Reading a minibinder's interface with an AAA family ATPase

The surface covered by the binder combines exposed hydrophobic side chains, a few charges and loops whose backbone is open to hydrogen bonding. It belongs to an AAA family ATPase from Gammaproteobacteria, and the sequence shown may be a single domain. All structures and binding effects here are computed and would need confirming by experiment.

Target: MILAQEYEEVIDAIKKHLYPRRKYLIAIDGYPGTGKSSLSRFLAFKLEMPAIETDLLRVLEEEQPSYRLGELRNLIQSRHDQNRPVIVEGIFTLDTLDKIGLVPDYLIYVDNSEANCGYSLRHSMPEYLEKYKPHVLASYVCNTDFIKM

Starting binder: GLLFKKKRKEAANIVDPKERLKLLVEFANENYGGGDNTEEELEDIEDIKEIIKHVYRAADEEEKKEIIEMLKEQYEKAKGKVKEVIEEALEEIQ

This is the structural model for those sequences.
């Protein structure tokens, strides 16, 4: 994996929030295909903490993304019970976390000028963005235009 | 606007949620309090309101108290739309 300066800048910003290690919820949000998973894996490696990719928790029988919320809650809680941080990455993270009563302590929004949500998400993505405004609420906006989509 | 985006980047490095919000609210008081706000300035002011609510919700109980105290202090200094937004935020988080 080729390291990008944009990813190193995210590390520099978030490190200040992790000294000392503590119960902390980092969310990574953005359109599909913007490099969220790459960023998530980079942060997990550099910050020595696990990242939960919500795509792995999707309920497969549904047309619109929905998630196994109980399993997500348990994964997050197992870290936080030990006063340790965790990353959650996905396309609807504020909505998903809201449904289990959680608010991220630090929100990273991954922005790419060529991003689009495709036909299947043409209604749910705009509704999500309008309701939760992750691009407004982000603690850090990570631009990934260096990644061709 | 551009200056607000730069202030947001500065805020990203501030760990204490009360100080993080204070940076943004003080910026608005100093730069947007004069009246006759542009559409871009009004958008920034509304963004600050949403950021206040988000940060407050994420804060622990002691941090919540500090945020409220800071917002009340800024409210007393605030004018125009900025004052209205601080008041609305205080009403919505309490």
């Amino acid at each position: 994996m080729i390291l990008a300066q944009e990813y190193e800048e995210v590390i520099d910003a978030i490190k200040k929030h992790l000294y000392p290690r503590r119960k902390y919820l980092i969310a990574i949000d953005g359109y599909p295909g913007t490099g969220k998973s790459s960023l998530s894996r980079f942060l997990a490696f550099k910050l020595e903490m696990p990242a939960i990719e919500t795509d792995l928790l999707r309920v497969l029988e549904e047309e619109q993304p929905s998630y196994r919320l109980g399993e997500l809650r348990n994964l997050i809680q197992s870290r936080h019970d030990q006063n340790r941080p965790v990353i959650v990455e996905g396309i609807f993270t504020l909505d998903t976390l809201d449904k289990i009563g959680l608010v991220p302590d630090y929100l990273i929004y991954v922005d790419n000028s060529e991003a689009n949500c495709g036909y299947s998400l043409r209604h749910s993505m705009p509704e999500y963005l309008e309701k939760y405004k992750p691009h407004v609420l982000a603690s850090y906006v990570c631009n990934t235009d260096f990644i061709k989509m | 606007g551009l200056l607000f985006k730069k202030k947001r980047k500065e805020a990203a490095n501030i760990v204490d949620p009360k100080e993080r919000l204070k940076l943004l609210v003080e910026f608005a008081n100093e730069n947007y309090g004069g009246g006759d706000n542009t559409e871009e300035e009004l958008e920034d002011i509304e963004d600050i309101k949403e950021i206040i609510k988000h940060v407050y919700r994420a804060a622990d109980e002691e941090e919540k108290k500090e945020i409220i105290e800071m917002l009340k202090e800024q409210y007393e200094k605030a004018k125009g739309k900025v004052k209205e937004v601080i008041e609305e935020a205080l009403e919505e988080i309490q």

At the start, the binder's first helix and following loop reach target Lys16, His17, Val136 and Ala138. Its third helix lies against target Asp98, Val103, Pro104, Val136 and Leu137. Every replacement is in the binder, and each mutant is compared with the template, the best design so far.

Could you tell me whether Phe4→Tyr/His54→Phe is predicted to bind more tightly or more loosely than the template? More tightly, so it becomes the template. Binder His54 rests on target Pro104 and Leu137, while Phe keeps both and adds Leu94, Val103 and Leu107. A nonpolar ring plausibly suits this hydrophobic patch better. Position 4 makes no lasting contact either way, though its contribution is not isolated.

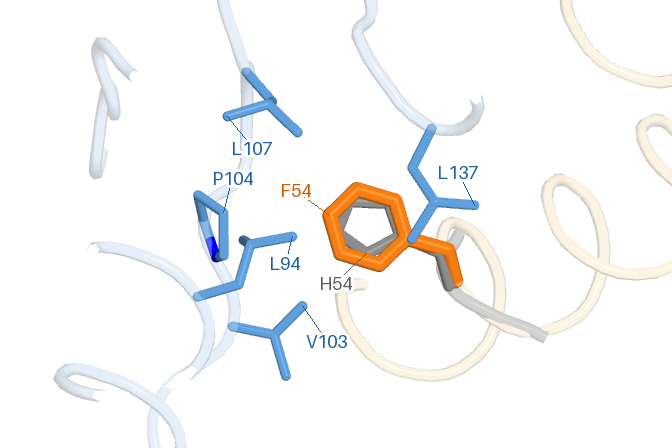
His54→Phe beside target Leu94, Val103, Pro104, Leu107 and Leu137, with the old side chain gray, the new one orange and the target blue. The close-ups each come from a single predicted structure, whose polar contacts are dashed; the text follows the consensus of the predictions, so the two can differ.

Does Val15→Ile/Ile51→Pro weaken or strengthen the modelled association? It weakens it greatly. Binder Val15 lies against target Lys16 and His17, and Ile51 grazes Val136 and Leu137, but the mutant cannot be placed reliably. Proline may disrupt the third helix, although Ile15 could share the blame.

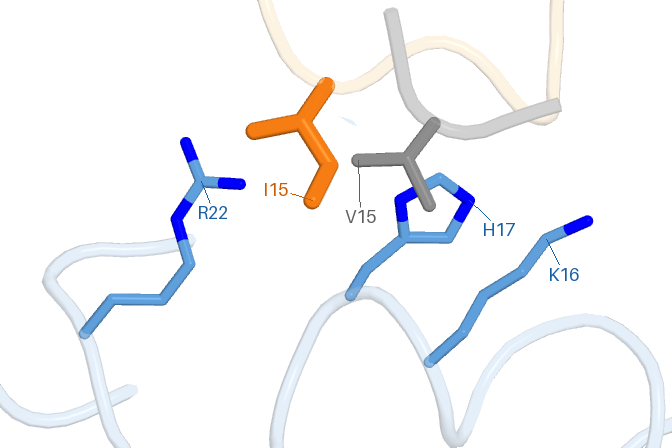
Val15→Ile near target Lys16, His17 and Arg22.

Does Asn13→Ile/Ala58→Phe damage predicted binding? It does, severely. In the template, binder Asn13 meets target Lys16 and Ala58 meets Val103. The mutant has no dependable binding mode. Lost polarity at 13 or crowding at 58 could be responsible.

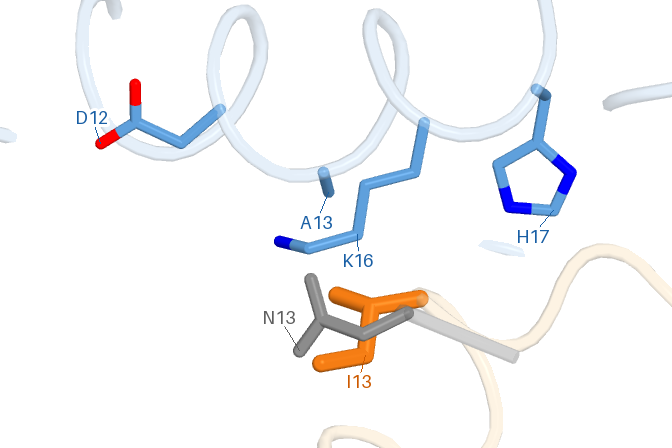
Asn13→Ile, overlaid on the earlier pose, near target Asp12, Ala13, Lys16 and His17.

If I introduce Glu50→Leu/Lys79→Glu, does predicted binding go down? No, it goes up, and both replacements are kept. Binder Glu50 only brushes target Leu137, whereas Leu packs against Lys133, perhaps using the lysine's hydrocarbon stem. Position 79 has no stable contact before or after, but an indirect effect remains possible.

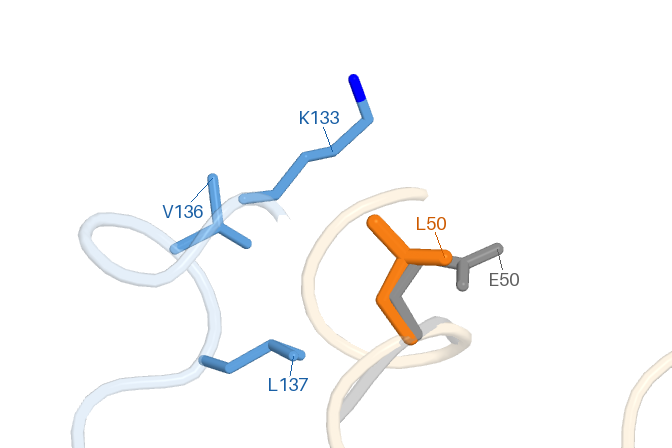
Glu50→Leu near target Lys133, Val136 and Leu137.

Should Arg8→Glu/Asn13→Leu bind more tightly or more loosely than the template? Far more loosely, by prediction. Binder Arg8 hydrogen-bonds to the backbone of target Val136 and Ala138, which glutamate, lacking a donor, cannot do in the same way. The binder adopts another pose, with Glu8 forming a salt bridge to target Lys133 and Leu13 losing the Lys16 contact. The new charge pair apparently does not repay the losses.

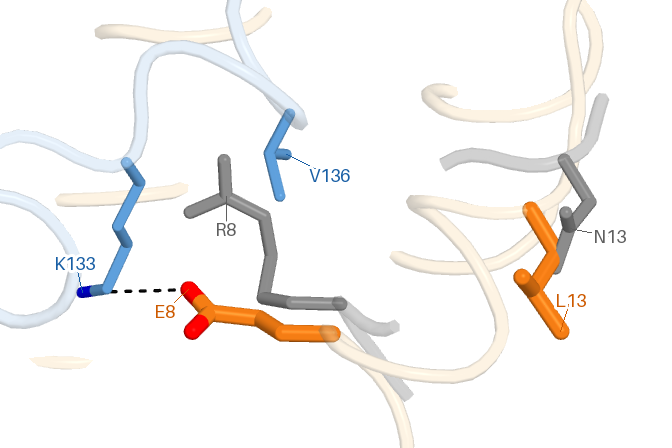
Arg8→Glu/Asn13→Leu near target Lys133 and Val136, with the old binder overlaid on the new pose.

Is Asn13→Gln/Leu50→Met expected to weaken or strengthen the association? To weaken it. Binder Gln13 turns a packing contact with target Lys16 into a hydrogen bond and touches Ala13, while Met50 keeps Lys133 and adds Leu137. However, binder Ala12 loses a backbone hydrogen bond to target Tyr106, and Ile51 leaves Leu137. Local gains may therefore come at the neighbors' expense.

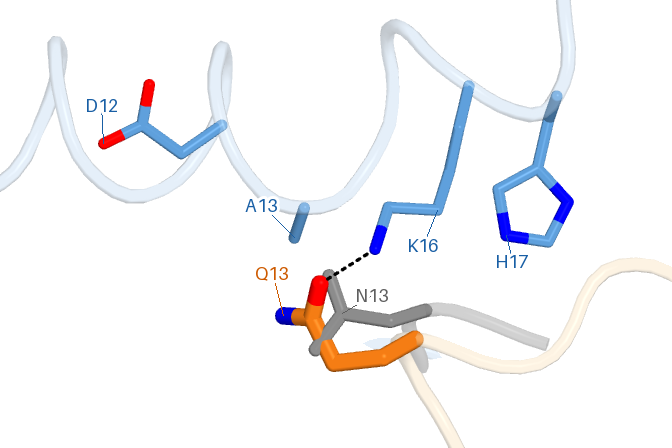
Asn13→Gln near target Asp12, Ala13, Lys16 and His17.

Does Val15→Pro harm computed binding? It doesn't; binding improves, and this mutant takes over as template. Binder Val15 touches target Lys16 and His17, but Pro retains only His17, and binder Ile51 comes off Leu137. The contacts do not explain the gain. Proline may help by stiffening this loop.

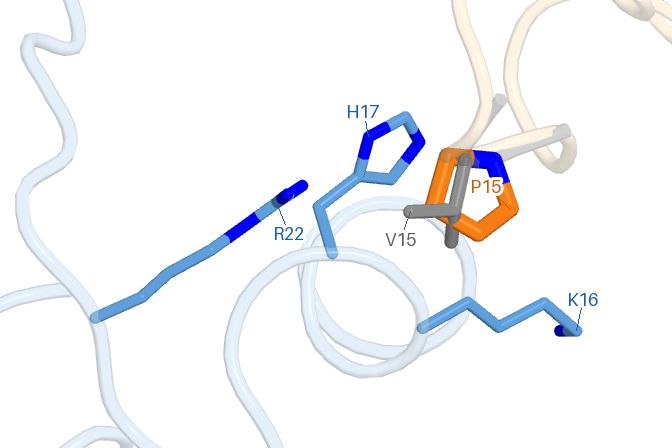
Val15→Pro near target Lys16, His17 and Arg22.

So with Ala12→Lys/Arg20→Lys, does predicted binding fall? Yes, sharply. The backbone of binder Ala12 hydrogen-bonds to target His17 and Tyr106, while Arg20 skims His17, Tyr24 and Asp105. No convincing pose emerges for the mutant. A long side chain may not fit at 12, or lysine may be a poor substitute at 20.

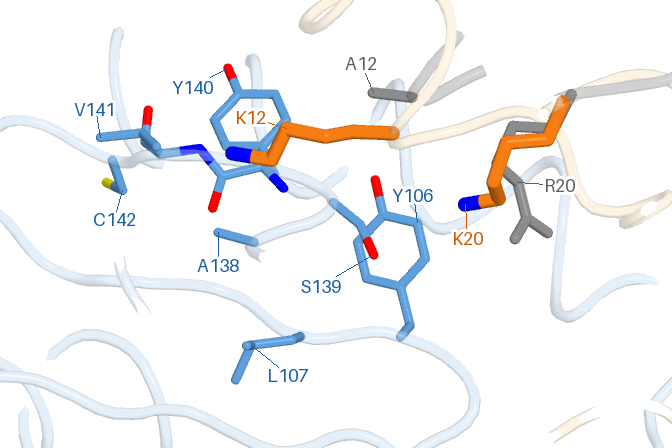
Ala12→Lys/Arg20→Lys, overlaid on the earlier pose, near target Tyr106, Leu107 and Ala138 through Cys142.

Would you expect Ala58→Leu to bind more tightly or more loosely than the template? Much more loosely, in the model. Binder Leu58 adds target Pro104 to alanine's contact with Val103. Yet binder Phe54 loses target Leu94 and Leu107, and Arg57 loses its salt bridge to Asp98. The extra bulk probably props the helix away from the surface, which would also fit the earlier result with Phe58.

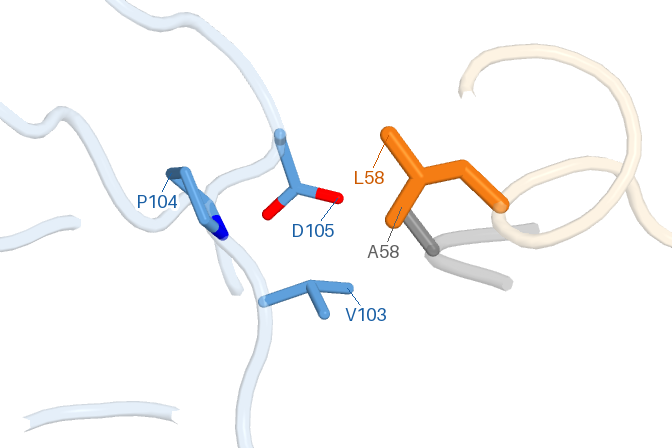
Ala58→Leu near target Val103, Pro104 and Asp105.

Does Arg8→Lys weaken or strengthen the computed association? It strengthens it, and Lys8 joins the template. Like arginine, it hydrogen-bonds to the backbone of target Val136 and Ala138. Elsewhere, binder Lys9 gains a salt bridge to target Glu6, Ala12 meets Tyr140, and Pro15 meets Ala13. Meanwhile binder Ala12 gives up its bond to target His17, and Asn13 releases Ala13 and Lys16. The slimmer donor seems to let this segment settle differently.

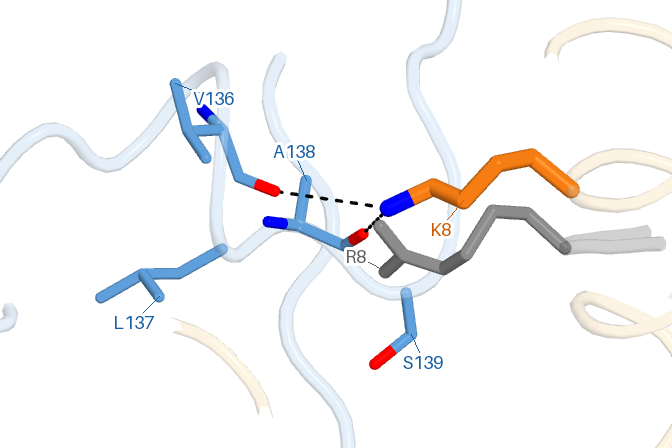
Arg8→Lys near target Val136, Leu137, Ala138 and Ser139.

Is Ile14→Pro/Phe54→Leu predicted to damage binding? Yes, binding suffers badly. Binder Ile14 hardly reaches target Tyr106, whereas Phe54 covers Leu94, Val103, Pro104 and Leu137. The mutant's placement is uncertain. Leucine may fill the patch less well than a ring, or Pro14 may distort the loop.

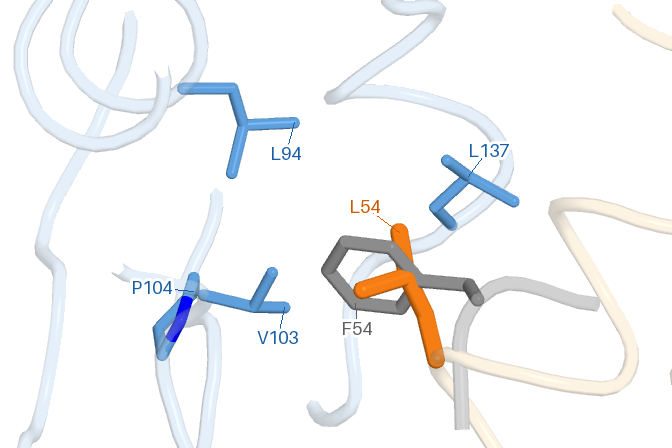
Phe54→Leu near target Leu94, Val103, Pro104 and Leu137.

If I introduce Pro15→Val/Leu50→Glu, does modelled binding go down? Yes, it drops steeply. Binder Pro15 now nestles against target Ala13, Ile14 and His17, with a backbone hydrogen bond to Tyr24. Valine touches just Lys16 and His17, and Glu50 trades Lys133 for a glancing contact with Leu137. As the pose shifts, binder Ala12 and Asn13 regain target His17 and Lys16, but Lys9 loses Glu6, Ala12 loses Tyr140 and Pro17 loses Asp105. The result fits the earlier gains with Pro15 and Leu50.

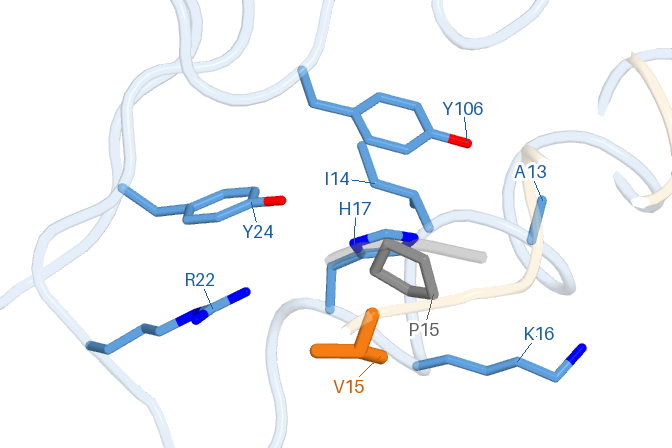
Pro15→Val near target Ala13, Ile14, Lys16, His17 and Tyr24.

Can you say whether Leu50→Tyr is predicted to bind more tightly or more loosely than the template? Far more loosely. Binder Leu50 rests on target Lys133, while Tyr meets Leu137 with the binder in a different pose. The ring is probably too large for the original arrangement.

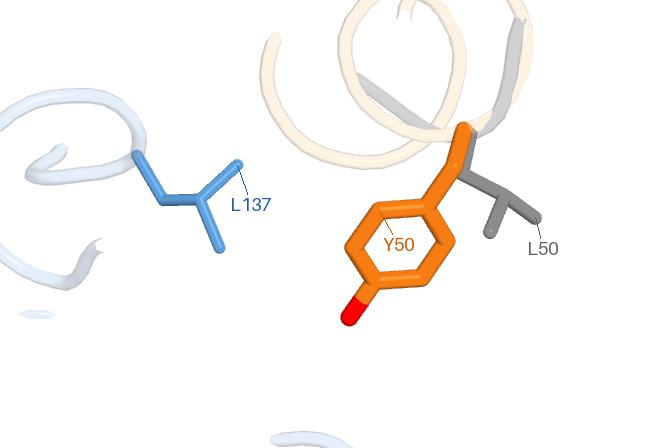
Leu50→Tyr near target Leu137, with the old binder overlaid on the new pose.

Does Ile51→Ala/Phe54→His weaken or strengthen the predicted association? It weakens it substantially. Binder Ile51 currently sits on target Leu137, and Phe54 spans the patch from Leu94 to Leu137. The mutant yields no trustworthy complex. Both replacements remove hydrophobic surface, and since the starting binder docks with His54, losing Ile51 may matter too.

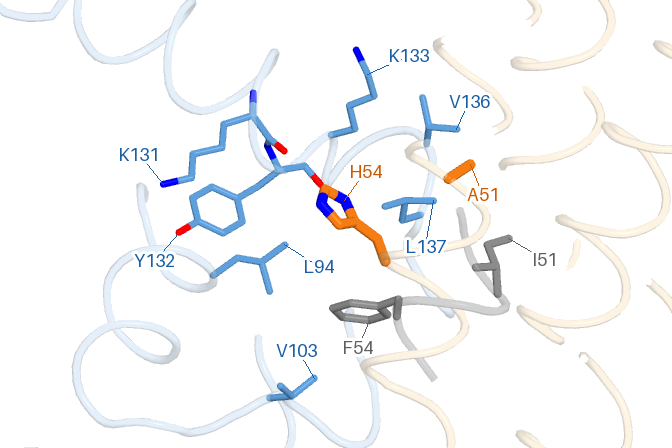
Ile51→Ala/Phe54→His near target Leu94, Val103, Lys133, Val136 and Leu137.

Does Arg20→Asp/Leu50→Ile hurt computed binding? It does, heavily. Binder Arg20 now hydrogen-bonds to target Ser139 and the backbone of Asp105, and lies against Tyr106 and Ser139, while Leu50 contacts Lys133. The mutant finds no reliable pose. Aspartate lacks arginine's reach and donors and may be repelled by Asp105, though isoleucine's different branching could also contribute.

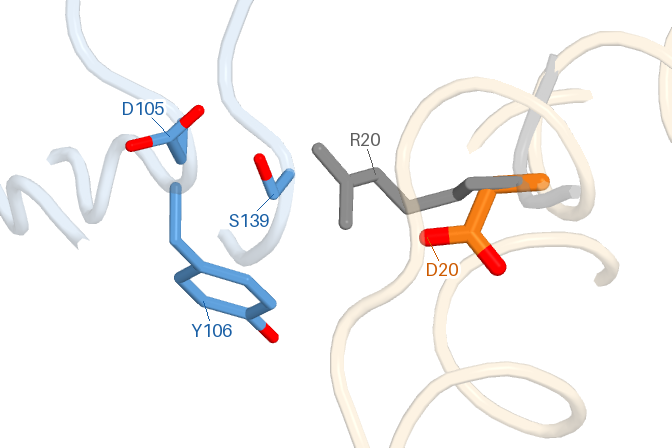
Arg20→Asp, overlaid on the earlier pose, near target Asp105, Tyr106 and Ser139.

The best design overall carries Phe4→Tyr/Arg8→Lys/Val15→Pro/Glu50→Leu/His54→Phe/Lys79→Glu. It is predicted to bind far better than the starting binder, with a confidently modelled interface.

Final binder: GLLYKKKKKEAANIPDPKERLKLLVEFANENYGGGDNTEEELEDIEDIKLIIKFVYRAADEEEKKEIIEMLKEQYEKAEGKVKEVIEEALEEIQ

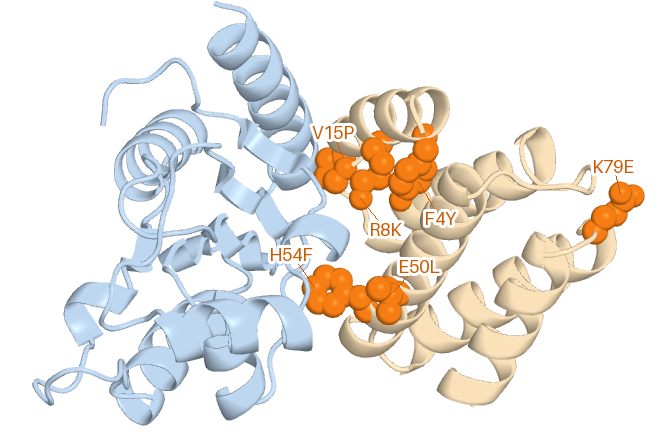
The final complex, with the target pale blue, the binder pale orange and side chains that differ from the start as orange spheres.

For this target, the predictions favor a closely fitted hydrophobic face on the binder's third helix. Phe54 covers target Leu94, Val103, Pro104 and Leu137, flanked by Ile51 on Leu137, Leu50 on Lys133 and a small Ala58 on Val103. At the edges, binder Asp47 touches target Val136 and Arg57 pairs with Asp98.

They also favor positively charged donors: binder Lys8 for the backbone of target Val136 and Ala138, Lys9 for Glu6, and Arg20 for Ser139 and the Asp105 backbone. Binder Ala12 fits by target Tyr106 and Tyr140, Pro15 by Ala13, Ile14, His17 and Tyr24, and Pro17 by Asp105.

The clearest things to avoid are leucine at binder position 58 and tyrosine at 50, where added bulk seems to disturb the fit. Acidic residues at 8 or 20, lysine at 12, proline at 14 or 51, substitutes for Asn13 and smaller residues at 51 or 54 also look unfavorable, though that evidence comes only from paired replacements.